# Side-chain replacements in a minibinder against a twin-arginine translocation pathway signal protein

The binder covered a surface made mostly of loops on a Pseudomonadota protein annotated as a twin-arginine translocation pathway signal. This surface included an arginine-rich patch, an acidic stretch and several exposed nonpolar side chains. All structures and binding outcomes were computational predictions, and none was measured.

Target sequence: MVLSRRQFLLQGGAVALSLALPLPSRAAVNGKHASLLAAWQLPTAVYQVGVLSWKNTRLSTPYTIDSAVDLPTRPHGLMHLQGDEYLVIARRPGDWIMRLNIQTGDTARTWQDEDRHLNGHSAVHGDCLFTTETDVLTGQGVLGVRHRETFELLDVWPTQGRDPHEMLVLPGGVLGIDEPFLLVANGGIQTHADMGRTQLNHLPMDSSVVAMHPRTGRVLNQWTLRDSRLSLRHMAVHASGVVGIAMQAHHAVEADQEAAPVLALLDEQGLRPVAESIGVNGYAGDIATTPEGFVISCTKNDSAAQFDLQGKLLNTQQAKAACALASRGGEVWLGHQAGEDKNSFALDNHWLLI

Starting binder sequence: MSLRIFVFEDDNVRIVIFIVEFEDDDIDRFLWILIIITVYNGDGTEDIYVWLFVFEIIERNGGDELRLVFFRSFHKRLRRRRRR

Predicted complex (target, then binder):
């Protein structure tokens, strides 16, 4: 429930007094038992996607695999379609989109056209499925606009940047935009240059977040950071309307990468990096919401970090190989390596609560 | 991330090779090789040939090993007047 600013301030005072005691219900990393759609690589190097049951975190293996299907290459994005039907998208550069029925194990793959590659994420609005993609010839970021049921390509819309990663479908009233819209994170990695015979250690990056009309592709707004070496990748929207964005640093000097912030916040005041998200080796792998704000997985630092809506660091927890994040009802599930089971599979970077 | 570009061009053909090494979301290392050959036809059209090779770089005791993990090739014919 969203309150007016005045009602929130009045109720916030009462809530603050009632919460003068330690907060007992902070979002828990590795929450209660849940079923997750997840991906992994077997010791045989085969990639799979399937249903994983998360259990008590005190076990050396805190989950069991309920079902799995083999994949031709590494997957990335996972999205619920309807009922037992889910979408799995190949990791960038990718050439397949797969419909999966988690009850029957049935799959149907759609192969990508030769002149574009998939970047691993999707969203649904109205009758359309949207996929983030790159034009192979130009390196420009685009959305594949597809029929929701058949995945047939209907149109291609520029994202006004390169290397688009995740996108969200957001309702009207978020970020000062009156109508529903797509929010797309352009990662900004450039693989094409019209330069002479030179060896370049880095190219300029054009990372941005863009808001796009979901029926026309018209650009509604676009935001950038002053530090162009921060790649905006994964996003979560908090109930307050604040968007958290996980970042990965691509600075030419390794020390600058390691010291870089890895969280950005986007609200009606704009896009800004979170100063307190430094010191985790410049890499946030995933993001999810908490009641207080956001949690990110800091994979290169074997940790997860929680922040409030203003970007204040609330908590840091050790979690070996911390990767996939999902949240529901104040609970957080964090994929990580538990125990010393070296014969277990290697969890991938994303999962989805069923 | 590093980028190398090799360009050859005469009146009839342009060859561009992009070689990109970068680290992805999961700390994997990739080598991306993109080859674009443009043939300038006498009728004001051009033929564009594209090859994309993506290798995973796998560290071994004796050095790095490359494993091909993605391949694309295609051709387009476009109308062209002049390039700047």
């Amino acid at each position: 429930m969203v309150l007016s600013r005045r009602q929130f301030l009045l109720q916030g005072g009462a809530v603050a007094l009632s919460l003068a005691l330690p907060l007992p219900s902070r979002a828990a990393v590795n929450g209660k038992h849940a079923s997750l759609l997840a991906a992994w690589q077997l010791p045989t190097a085969v990639y799979q996607v399937g249903v994983l049951s998360w259990k008590n975190t005190r076990l050396s293996t805190p989950y069991t695999i309920d079902s799995a299907v083999d994949l031709p290459t590494r997957p990335h994005g996972l999205m619920h379609l309807q009922g037992d039907e889910y979408l799995v998208i190949a990791r960038r550069p990718g050439d397949w989109i797969m419909r999966l029925n988690i009850q029957t194990g049935d799959t149907a793959r759609t192969w990508q056209d030769e002149d574009r590659h998939l970047n691993g994420h999707s969203a649904v609005h109205g009758d359309c499925l949207f996929t983030t993609e790159t034009d192979v010839l130009t390196g420009q970021g685009v959305l594949g606009v597809r029929h929701r049921e058949t995945f047939e390509l209907l149109d291609v819309w520029p994202t006004q940047g390169r290397d688009p990663h995740e996108m969200l479908v957001l309702p009207g009233g978020v970020l000062g935009i009156d109508e529903p819209f797509l929010l797309v994170a352009n990662g900004g990695i450039q693989t094409h240059a019209d330069m002479g015979r030179t060896q370049l250690n880095h190219l300029p990056m054009d990372s941005s977040v863009v808001a796009m009309h979901p029926r026309t592709g018209r650009v509604l707004n676009q935001w950038t950071l002053r530090d162009s070496r921060l790649s905006l990748r994964h996003m979560a929207v908090h109930a307050s309307g604040v968007v958290g964005i996980a970042m990965q640093a691509h600075h030419a000097v390794e020390a600058d990468q390691e010291a870089a912030p890895v969280l950005a916040l986007l609200d009606e005041q704009g896009l800004r990096p979170v100063a307190e998200s430094i010191g985790v080796n410049g890499y946030a792998g995933d993001i999810a919401t908490t009641p207080e704000g956001f949690v990110i997985s800091c994979t290169k630092n074997d940790s997860a970090a929680q922040f409030d809506l203003q970007g204040k660091l609330l908590n840091t927890q050790q979690a070996k190989a911390a990767c996939a994040l999902a949240s529901r009802g104040g609970e957080v599930w964090l994929g990580h390596q538990a125990g010393e089971d070296k014969n277990s599979f290697a969890l991938d970077n994303h999962w989805l609560l069923i | 991330m590093s980028l190398r570009i090799f360009v050859f061009e005469d009146d009839n053909v342009r060859i561009v090779i992009f070689i990109v090494e970068f680290e992805d979301d999961d700390i994997d290392r990739f080598l991306w090789i993109l080859i674009i050959i443009t043939v300038y036809n006498g009728d004001g059209t051009e033929d564009i040939y594209v090859w994309l090779f993506v290798f995973e770089i796998i560290e071994r005791n004796g050095g790095d090993e490359l494993r091909l993990v993605f391949f694309r090739s295609f051709h387009k014919r476009l109308r062209r007047r002049r390039r700047r």

The 84-residue binder presented five strands and an acidic loop to the target. Each round introduced replacements into the best design so far, called the reference, and was compared with it.

## Round 1: I36V and V54I

Binder I36, in strand 3, rested against target L137, and V54, in strand 4, against target P93. With both replaced, the design was less likely to bind, by the model, and the starting design remained the reference. No reliable pose emerged, so the effects of shortening one side chain and enlarging the other could not be separated.

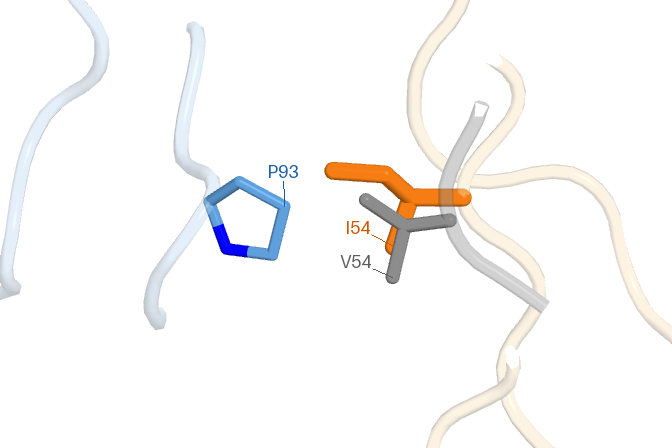
V54I beside target P93, with the old side chain in gray, the new one in orange and target residues in blue. Throughout, dashed lines are the polar contacts of just the one model drawn; a bond that most other predictions lack is treated as absent in the text.

## Round 2: F74Y

Binder F74, in strand 5, lay against target E114, D115 and V136. Predicted affinity decreased with tyrosine, which was not kept. The variant could not be placed with confidence; its added hydroxyl may have been hard to accommodate at this partly nonpolar site.

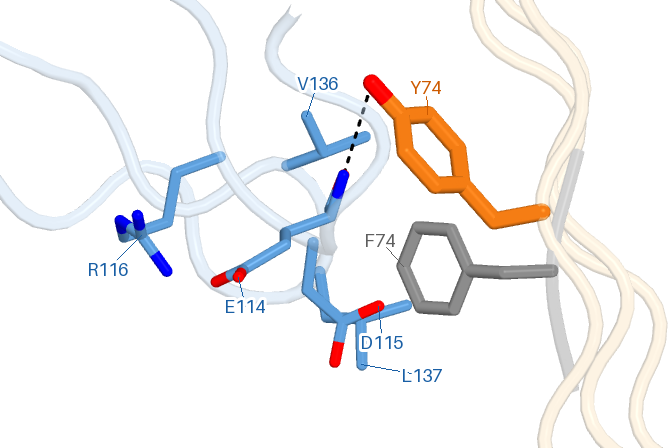
F74Y with target E114, D115, V136 and L137.

## Round 3: F18T

In strand 2, binder F18 leaned on target H192 and A193. Threonine greatly improved the modelled interface, and this design became the reference. T18 only grazed target T191 and A193, but binder V20 and F22 now reached target L203. The bulky ring had probably kept neighboring residues from settling against the target, and threonine also suits a strand.

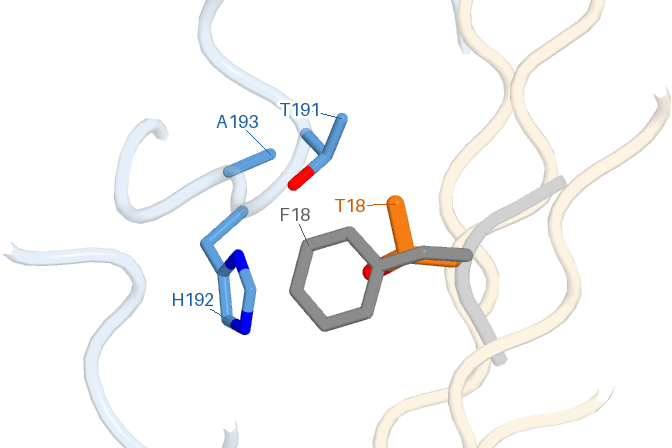
F18T with target T191, H192 and A193.

## Round 4: R72Y

Binder R72, in strand 5, hydrogen-bonded to the backbone of target Q112, E114 and R116 and touched D113. The tyrosine variant was expected to be a much weaker binder and was discarded. Its pose was uncertain, but a rigid, neutral ring presumably could not reproduce arginine's spread of hydrogen bonds along this acidic loop.

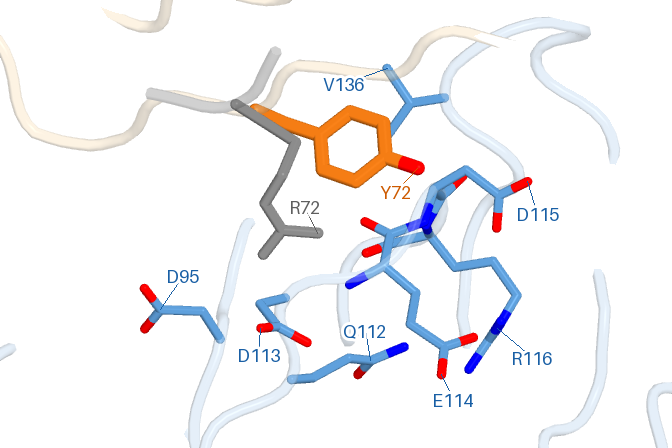
R72Y, superimposed on the reference pose, with target D95, Q112, E114 and R116.

## Round 5: R72S

The same binder arginine, with its bonds to the target backbone, was next replaced by serine. Predicted affinity fell sharply, and R72 stayed. Again there was no dependable pose. Since small and large neutral residues both fared badly, the position probably needed arginine's reach, charge and hydrogen-bond donors.

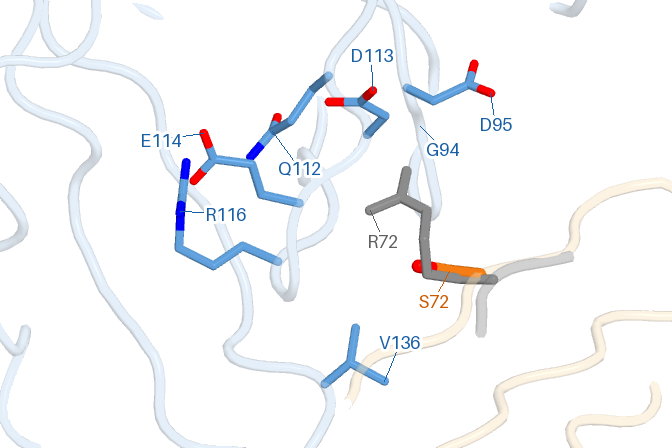
R72S, superimposed on the reference pose, with target D95, Q112, E114 and R116.

## Round 6: L34Y

Binder L34, in strand 3, contacted target H192. The modelled interface deteriorated with tyrosine, so leucine was retained. Y34 kept that contact and reached target V136, hydrogen-bonding to its backbone, but binder M1, L3 and R4 lost contacts with target L203, L200 and Q199. The larger ring may have bought local contacts at the expense of the binder's N-terminal edge.

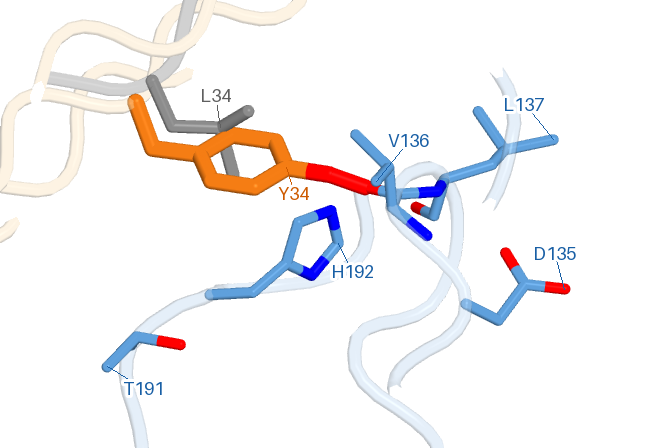
L34Y with target V136, L137 and H192.

## Round 7: I5V, D24E, V50L and L52V

Binder I5, in strand 1, touched target A193 and T198, and D24, in strand 2, formed salt bridges with target R92 and R233. In strand 4, V50 skimmed target V136 and L137, while L52 sat against V136. By the model, the combination was far less likely to bind, and it was dropped. No trustworthy pose was obtained. Lengthening D24 may have misplaced its charge, although no replacement was isolated.

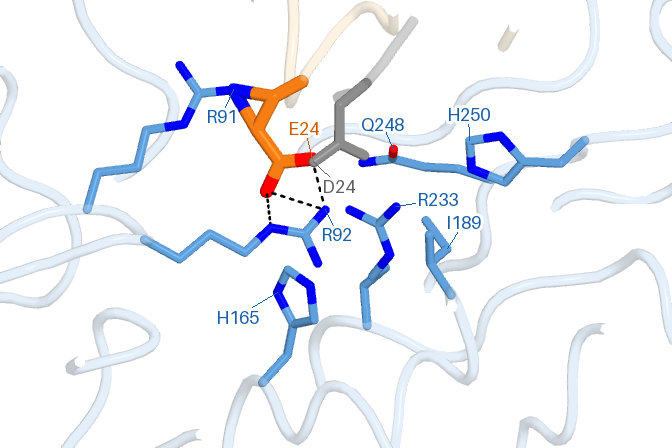
D24E with target R91, R92 and R233.

## Round 8: S73N

Binder S73, in strand 5, had no lasting contact with the target. Predicted affinity was essentially unchanged by asparagine, and the reference stood. N73 also stayed clear of the target, which probably explained the indifference, although binder F74 lost its contact with target L137.

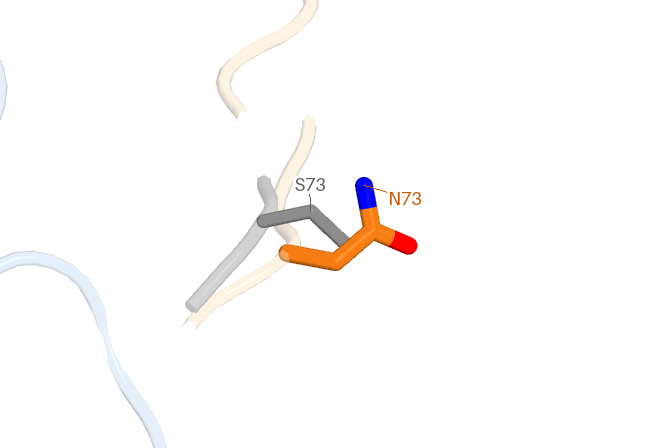
S73N, with no target residue near enough to be drawn.

## Round 9: T18S, D25E, F70Y and F74I

Binder T18 brushed target T191 and A193, while loop residue D25 paired with target R91 and made backbone hydrogen bonds with Q248 and Y283. In strand 5, F70 covered target P93, G94, D95 and H117, and F74 met D115, V136 and L137.

The variant was expected to be a weaker binder and was set aside. S18 and Y70 kept their predecessors' contacts. E25 added a salt bridge to target R233 but lost the bond to Y283, and both I74 and binder I36 lost target L137. Reduced nonpolar coverage may have outweighed the extra charge pairing.

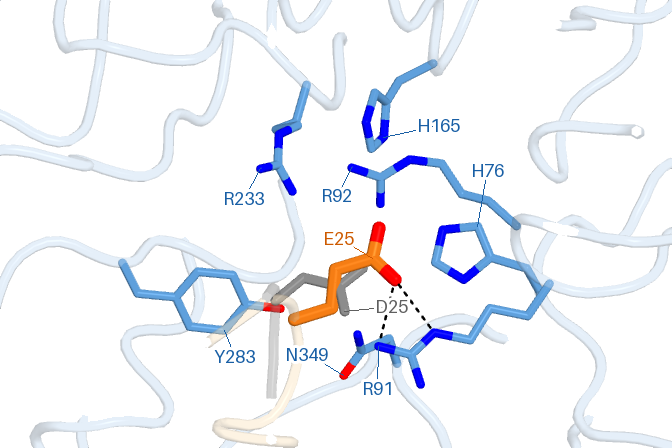
D25E with target R91, R233 and Y283.

## Round 10: I5V, D10N, R14E and V20T

Binder I5 lay against target A193 and T198, and V20, in strand 2, against target T191 and L203. D10 and R14, in strands 1 and 2, made no persistent target contact. Predicted affinity increased, and all four replacements entered the reference.

V5 retained both neighbors, T20 kept T191, and N10 and E14 remained off the interface. Binder V7, T18 and F22 gained contacts with target R197, H192 and I189, respectively, although R72 lost backbone hydrogen bonds. Closer seating of the first two strands may have helped, but no single replacement could be credited.

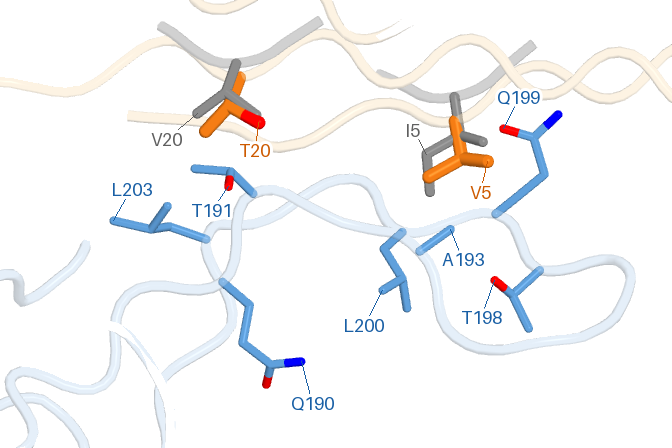
I5V and V20T with target T191, A193, T198 and L203.

## Round 11: R4H, E9Q, L52V and R72Q

In strand 1, binder R4 hydrogen-bonded to target N201 and E9 paired with target R197. Binder L52 touched target V136, and R72 now formed a salt bridge with target D95 and lay against E114.

The modelled interface deteriorated, and none of these replacements was kept. The pose shifted, H4 and Q9 disengaged, and V52 scarcely reached V136. Q72 hydrogen-bonded to the backbone of target E114 and R116 but could not form the salt bridge. Lost charge pairs plausibly contributed.

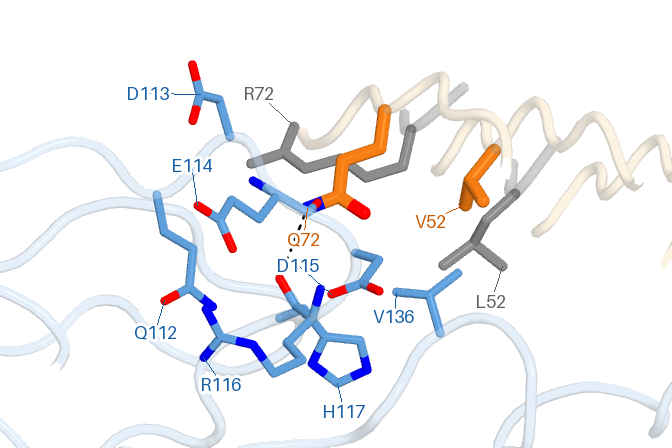
R72Q and L52V with target E114, R116 and V136.

## Round 12: V7R

Binder V7, in strand 1, rested on target R197. With arginine, the design was about as likely to bind, by the model, and the reference was unchanged. R7 made only glancing contact with target A193 and D194. Small gains and losses near the binder's N-terminus appeared to cancel.

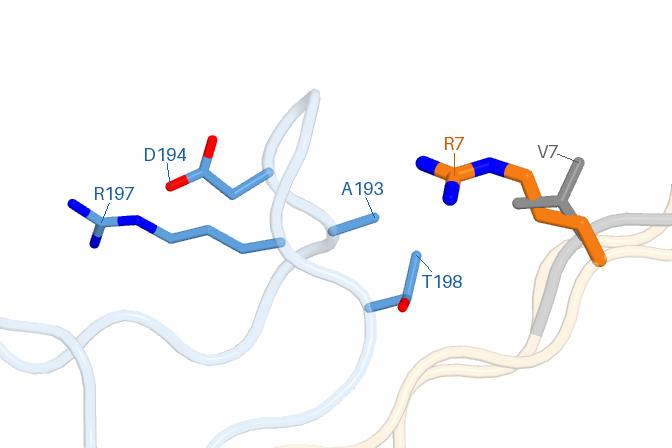
V7R with target A193, D194 and R197.

## Round 13: F30I and L34V

In strand 3, binder F30 lay against target R91, and L34 against target H192. The double variant was expected to be a stronger binder and became the reference. I30 no longer engaged the target, V34 still touched H192, and binder M1 exchanged target L203 for I189, P204 and M205. Less bulk may have let the sheet seat better, consistent with the result for L34Y, though neither replacement was tested alone.

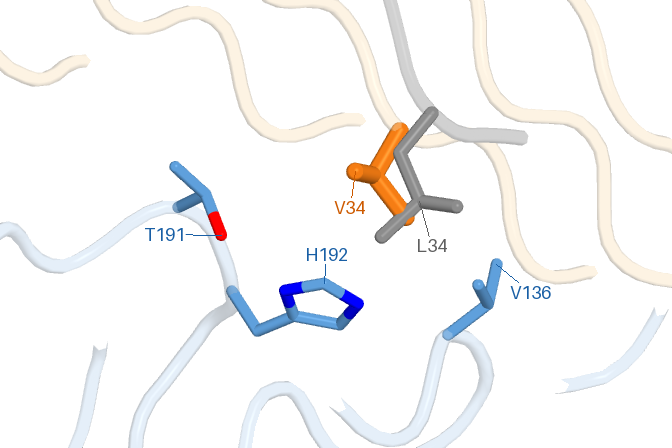
L34V with target V136, T191 and H192.

## Round 14: D25H, D26N, F70Y and F74T

In the binder's loop, D25 formed salt bridges with target R91 and R233, and D26 with target R74. Binder F70 covered target P93, G94, D95 and H117, while F74 spanned E114, D115, V136 and L137.

Predicted affinity decreased steeply, and the variant was not carried forward. H25 touched target H76 and hydrogen-bonded to R91, but the salt bridges at both loop positions vanished. Y70 kept only P93, and N26 and T74 made faint contacts. New salt bridges from binder D28 to target R74 and R91 apparently could not offset the lost charge pairing and coverage.

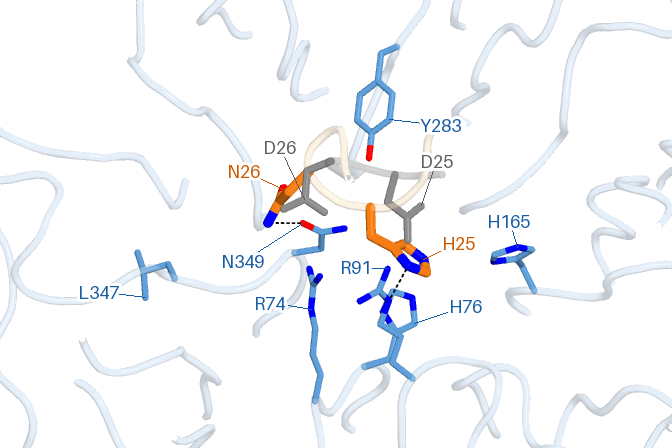
D25H and D26N with target R74, H76, R91 and Y283.

## Round 15: T20Y and D24S

Binder T20 hydrogen-bonded to the backbone of target Q190, and D24 paired with target R91, R92 and R233. The design became much less likely to bind, by the model, so both original residues stayed. Its placement was unresolved. Serine removed a charge from the arginine cluster and tyrosine may have crowded strand 2; either could have been responsible.

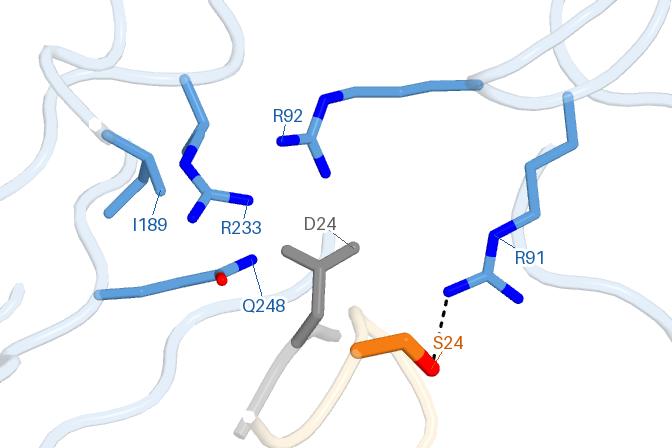
D24S with target R91, R92 and R233.

## Round 16: V16I and F22Q

In strand 2, binder V16 lightly touched target A193, and F22 lay against target I189 and H250. The modelled interface deteriorated, leaving the reference in place. I16 behaved much like valine, whereas Q22 kept I189 but lost H250, as did binder M1 and E23. The aromatic ring had probably helped organize the contacts around that histidine.

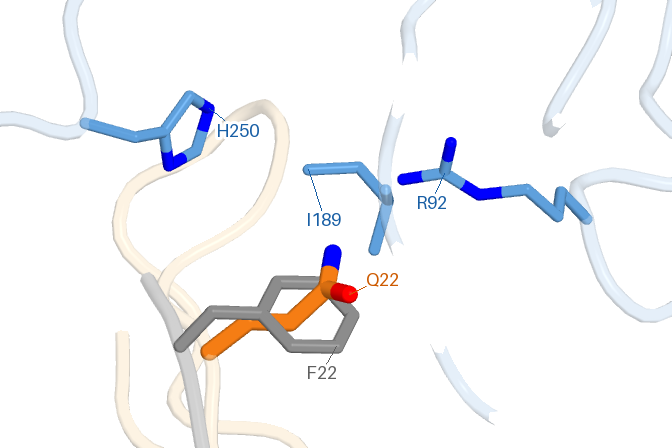
F22Q with target R92, I189 and H250.

## The final design and the target's preferences

The best design came from round 13 and carried I5V, D10N, R14E, F18T, V20T, F30I and L34V. It had a confidently modelled interface and was expected to be a much stronger binder than the starting design.

Final binder sequence: MSLRVFVFENDNVEIVITITEFEDDDIDRILWIVIIITVYNGDGTEDIYVWLFVFEIIERNGGDELRLVFFRSFHKRLRRRRRR

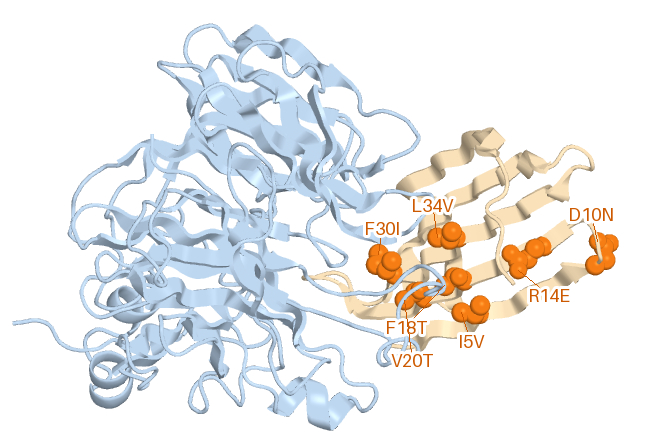
The final complex, with the target in pale blue, the binder in pale orange and side chains differing from the start as orange spheres.

The predictions favored complementary charges: aspartates at binder positions 24–26 facing target R74, R91, R92 and R233, glutamate at 23 facing target K300, and arginine at 72 beside target D95 and E114. They also favored nonpolar coverage, with binder F22 on target I189 and H250, W32 and F70 around target P93 and H117, and I36, L52 and F74 over target V136 and L137. Much of this rested on modelled contacts and combined replacements; among these positions, only 72 and 74 were varied alone.

Near target residues 190–193, the predictions favored compact side chains, most clearly threonine at binder position 18 and, less certainly, threonine at 20 and valine at 34. They argued against aromatic bulk there, against tyrosine at 74, against replacing R72, and against combinations that neutralized or lengthened the aspartates.